The binder covers a patch of human Neuralized-like protein 4 (NEURL4) built from beta strands and their neighbouring loops, where exposed hydrophobic side chains lie among polar and charged ones. Every structure and every effect on binding described here is predicted by computer, not measured.

The target sequence: TLEFLENHGKNILLSNGNRTATRVASYNQGIVVINQPLVPQLLVQVRIDFLNRQWTSSLVLGVITCAPERLNFPASACALKRAAWLLRGRGVFHNGLKICEKFGPNLDTCPEGTILGLRLDSSGGLHLHVNGVDQGVAVPDVPQPCHALVDLYGQCEQVTIVNP

The starting design, a 95-residue minibinder: EDSDAYRLFFEANRIIERGGDPEEALKKAKEAFELFIKEGNLAFAAFTAVVIVELLKKLGKDPEEIKKWIEIAIELAEKAGNKWLVELARKLEKE

From the binder's helix 1, Y6, R7 and F10 gather around the target's F50, while R7 and R14 form salt bridges with the target's E112 and E157, respectively. F44 and F47 of helix 3 cover the target's L13 and V24, and L85 of helix 5 also reaches L13. Each mutant is made from, and compared with, the best design so far, called the template.

## Mutant 1: F10R

With F10R in helix 1, computed binding goes down. The phenylalanine lies against the target's T22, F50 and E157, whereas the arginine mutant cannot be placed reliably on the target. Arginine could in principle pair with E157, but that apparently does not make up for losing the ring.

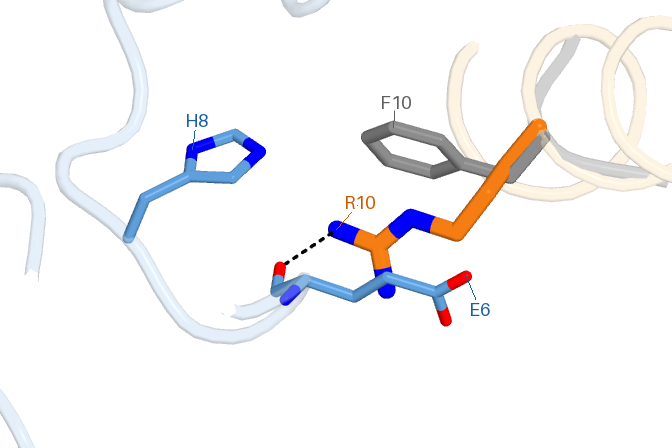
F10R with the old binder overlaid on the new pose, showing the old side chain in gray, the new one in orange and target residues E6 and H8 in blue. Each close-up shows one of several predicted models, with close polar atoms joined by dashes; some don't hold up in repeat predictions, and the text doesn't count them.

## Mutant 2: Y6L

One helical turn earlier, Y6L makes the modelled interface deteriorate. Tyrosine rests on the target's F50 and Q158, and with leucine the binder's position becomes uncertain. Leucine is hydrophobic too, so the missing ingredient may be the reach or flat face of an aromatic ring.

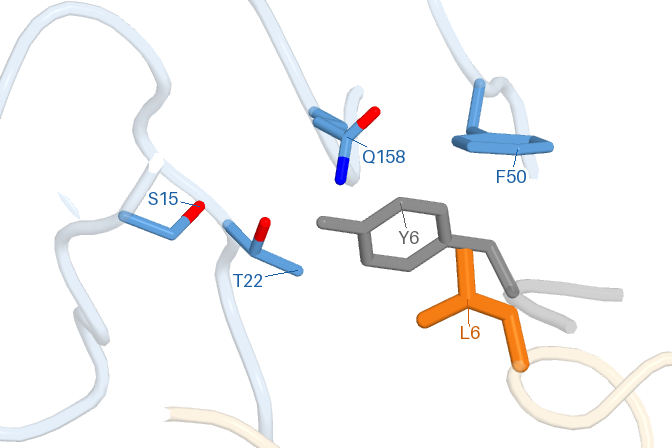
Y6L with target residues S15, T22, F50 and Q158.

## Mutant 3: Y6F

The modelled interface improves with Y6F, and this mutant becomes the template. Phenylalanine keeps the contact with the target's F50, though not, in this model, the one with Q158. Together with the leucine result, this suggests that the site suits a ring and has little use for tyrosine's hydroxyl.

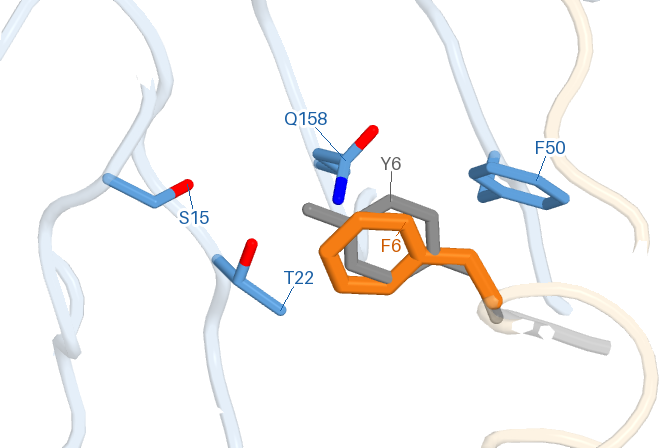
Y6F with target residues S15, T22, F50 and Q158.

## Mutant 4: F47L

In helix 3, F47L sends computed binding sharply down. F47 covers the target's L13 and V24, and the leucine mutant finds no dependable docking position. The smaller, branched side chain probably covers this hydrophobic pair less well.

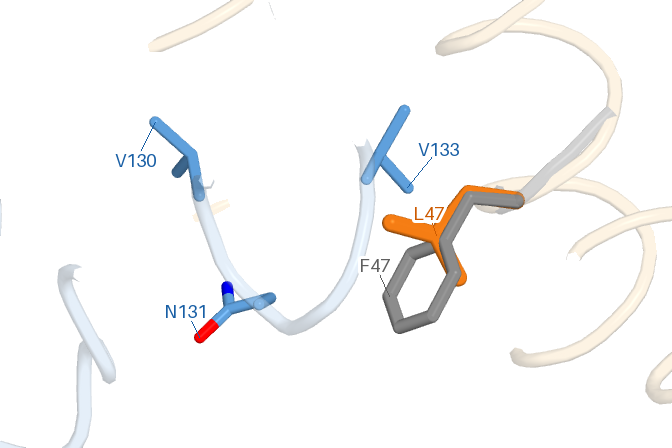
F47L, with the old binder overlaid on the new pose and target residues V130, N131 and V133 drawn.

## Mutant 5: F47N

When the mutation is F47N, the modelled interface deteriorates badly. The ring's packing against the target's L13 and V24 gives way to an uncertain placement of the whole binder. Asparagine is short and polar, and those two side chains offer its amide no hydrogen bonds.

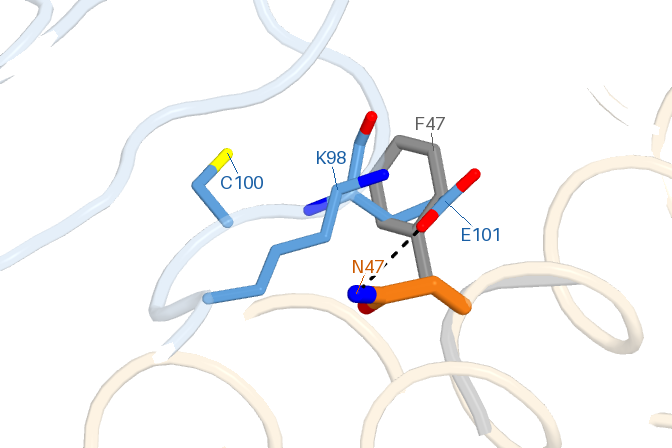
F47N, with the old binder overlaid on the new pose and target residues K98, C100 and E101 drawn.

## Mutant 6: F47K

Computed binding also goes far down with F47K. Again no trustworthy arrangement replaces the contacts with the target's L13 and V24. Aliphatic, polar and charged replacements all fare poorly, which points to the size and shape of phenylalanine as well as its hydrophobicity.

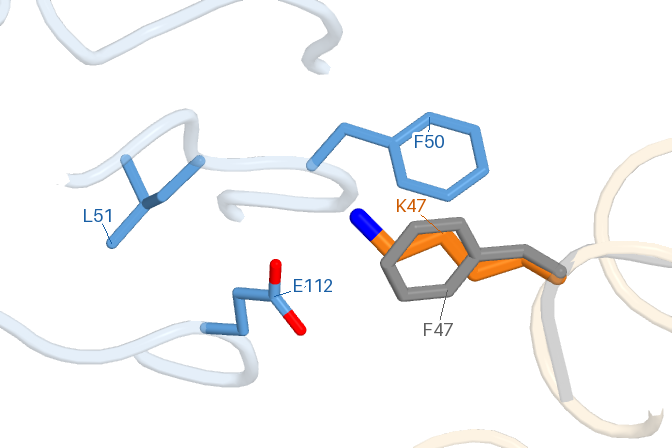
F47K, with the old binder overlaid on the new pose and target residues F50, L51 and E112 drawn.

## Mutant 7: D2K

D2K, in the loop at the binder's N terminus, greatly improves the modelled interface and joins Y6F in the template. Aspartate has no lasting contact with the target, but lysine lies against F50 and E112 and forms a salt bridge with the latter. Both parts of lysine seem useful: a hydrocarbon stem for the ring and a positive tip for the acid. Elsewhere, binder L85 regains contact with the target's L13, and binder E17 comes close to the like-charged target residue E157.

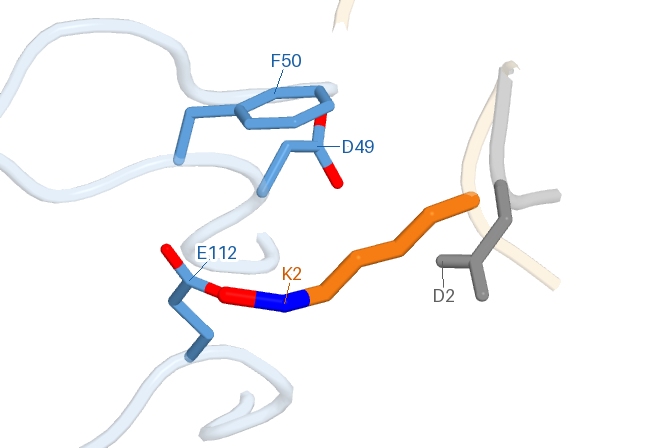
D2K with target residues D49, F50 and E112.

## Mutant 8: F44T and L85Y

Pairing F44T in helix 3 with L85Y in helix 5 drives computed binding steeply down. F44 spans the target's L13, S15, T22 and V24, while threonine reaches only L13. Tyrosine at 85 touches L13 as leucine does. Binder F47 loses its hold on L13, although F6, R7 and F9 gain packing on the target. Poorer coverage of L13 is a plausible cause, but the two mutations cannot be judged separately.

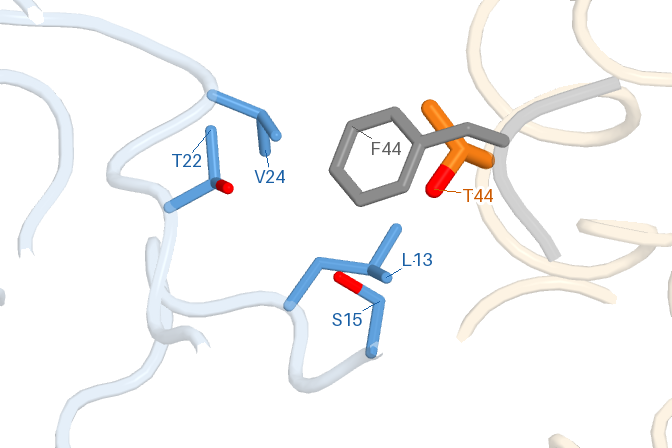
F44T with target residues L13, S15, T22 and V24.

## Mutant 9: N13T and F44I

N13T in helix 1, together with F44I, leaves computed binding about level, so the template stays. Neither asparagine nor threonine at binder position 13 steadily touches the target. Isoleucine at 44 keeps only the target's L13, and binder F6, R7 and F9 again gain packing, but this time F47 holds its contact with L13. Position 44 therefore seems able to accept a smaller hydrophobic side chain, at least in this pairing.

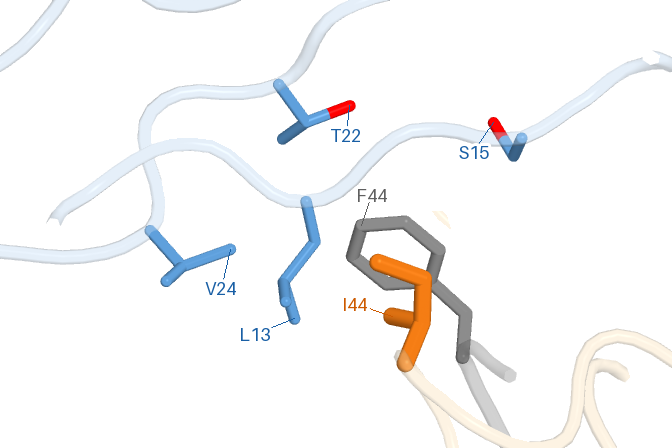
F44I with target residues L13, S15, T22 and V24.

## Mutant 10: F10K and N13H

The modelled interface deteriorates severely under F10K and N13H, both in helix 1. In the template, F10 sits on the target's T22, F50 and E157 while N13 has no stable partner; the mutant's placement is too doubtful to read contacts from. The result echoes F10R, another exchange of this ring for a positive charge, though histidine may contribute.

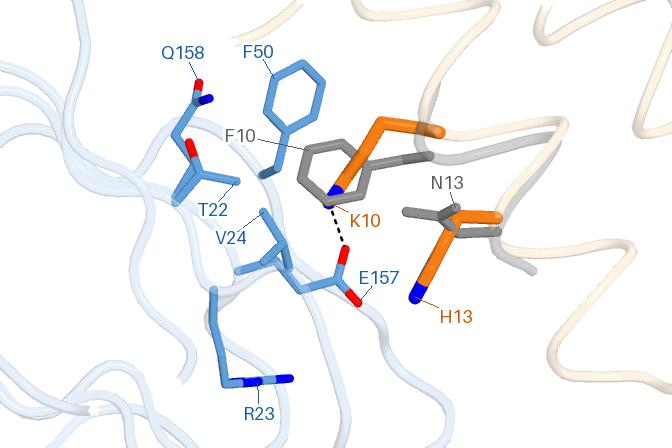
F10K and N13H with target residues T22, R23, V24, F50, E157 and Q158.

## Mutant 11: N13R and A43E

Computed binding goes up with N13R and A43E, and both pass into the template. Arginine spans a gap that asparagine does not: it lies along the target's V24 and A25, hydrogen-bonds to the backbone of R23 and forms a salt bridge with E157, albeit near R23's positive charge. In helix 3, alanine only grazes the target's L13 and L14, whereas glutamate settles against L13 and S15. Binder R14 gives up a hydrogen bond to the backbone of target L51. Either mutation, or both, could account for the gain.

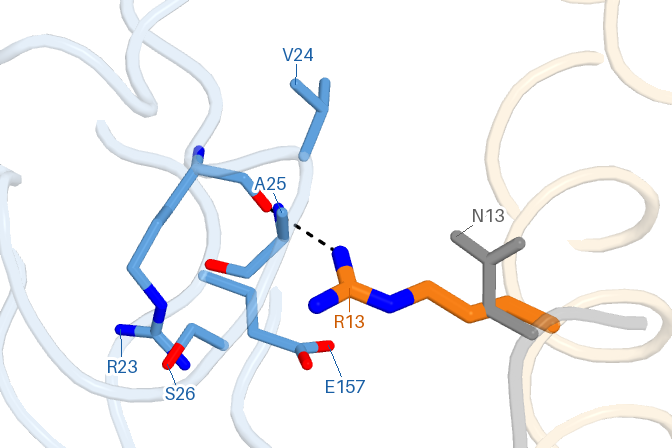
N13R with target residues R23, V24, A25, S26 and E157.

## Mutant 12: E43N

With E43N the modelled interface is about as good as before, and the template keeps its glutamate. Asparagine still touches the target's L13 and trades the S15 contact for a hydrogen bond to the backbone of L14, while binder W84 and L85 slip off L13. These changes may cancel out, and a negative charge at 43 appears dispensable.

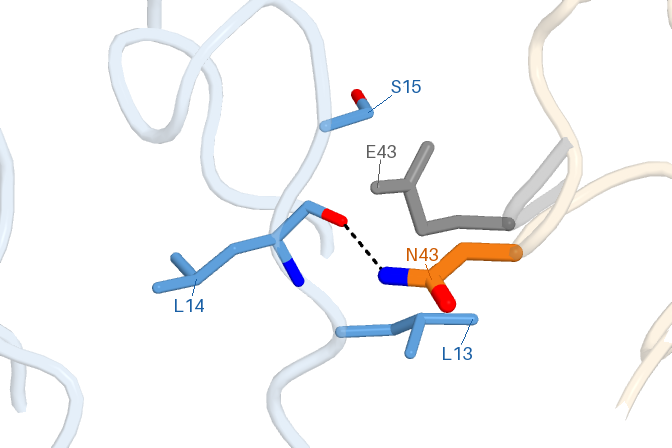
E43N with target residues L13, L14 and S15.

## Mutant 13: R7Q and R13T

Combining R7Q and R13T in helix 1 brings computed binding down. Glutamine rests on the target's F50, which R7 only brushes in this template, but threonine keeps none of R13's contacts with the target's R23, V24, A25 and E157. Binder K2 also loses packing on target E112, while binder R14 recovers its backbone hydrogen bond. The lost reach at 13 is a likely cause, though R7Q may share responsibility.

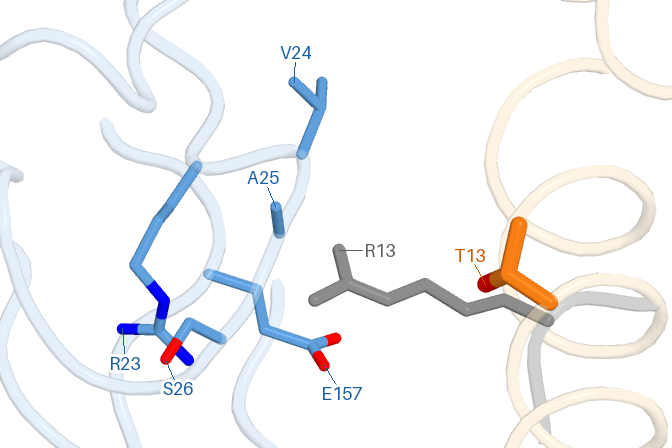
R13T with target residues R23, V24, A25, S26 and E157.

## Mutant 14: E43F

E43F makes the modelled interface deteriorate greatly. Glutamate lies against the target's L13 and S15, but phenylalanine merely skims L14. Helix 1 contacts shift as well: K2 leaves the target's F50, F6 leaves Q158, and R13's hydrogen bond moves from the target backbone at R23 to V24. The ring may be too bulky for a spot that accommodates alanine, glutamate and asparagine.

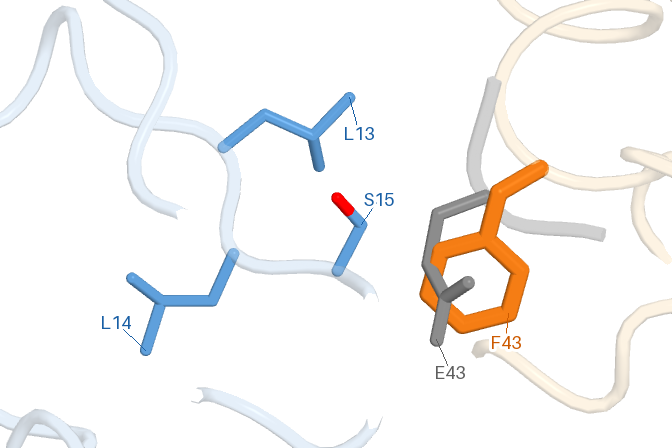
E43F with target residues L13, L14 and S15.

## What this target wants

The best design is mutant 11, which carries D2K, Y6F, N13R and A43E. Its computed binding is far above that of the start, and its interface is predicted with confidence.

Its sequence: EKSDAFRLFFEARRIIERGGDPEEALKKAKEAFELFIKEGNLEFAAFTAVVIVELLKKLGKDPEEIKKWIEIAIELAEKAGNKWLVELARKLEKE

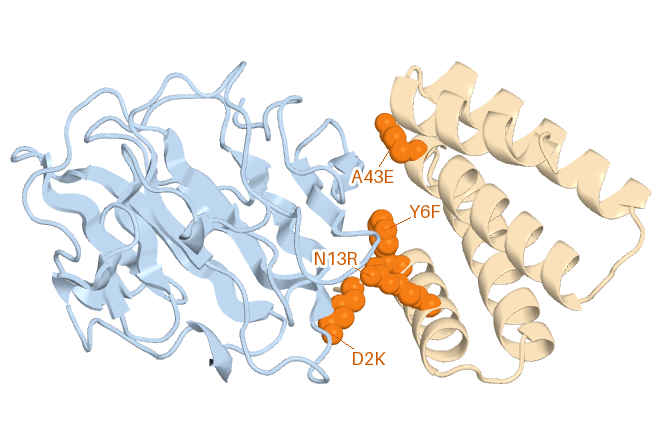
The whole final complex, with the target in pale blue, the binder in pale orange and the side chains that differ from the start as orange spheres.

The predictions favor phenylalanines over two hydrophobic areas: binder positions 6 and 10 on the target's F50, and 47 on its L13 and V24. F44 shares the second area, though isoleucine appears tolerable there, and W84 and L85 add cover for L13. Around this core, they favor long, positive side chains that reach the target's acids, with K2 meeting E112, and R13 and R14 meeting E157. Position 43 does about equally well with glutamate or asparagine.

The predictions argue against giving up the rings at 6, 10 or 47, and against adding phenylalanine at 43. They also disfavor F44T with L85Y and R7Q with R13T, each judged only as a pair.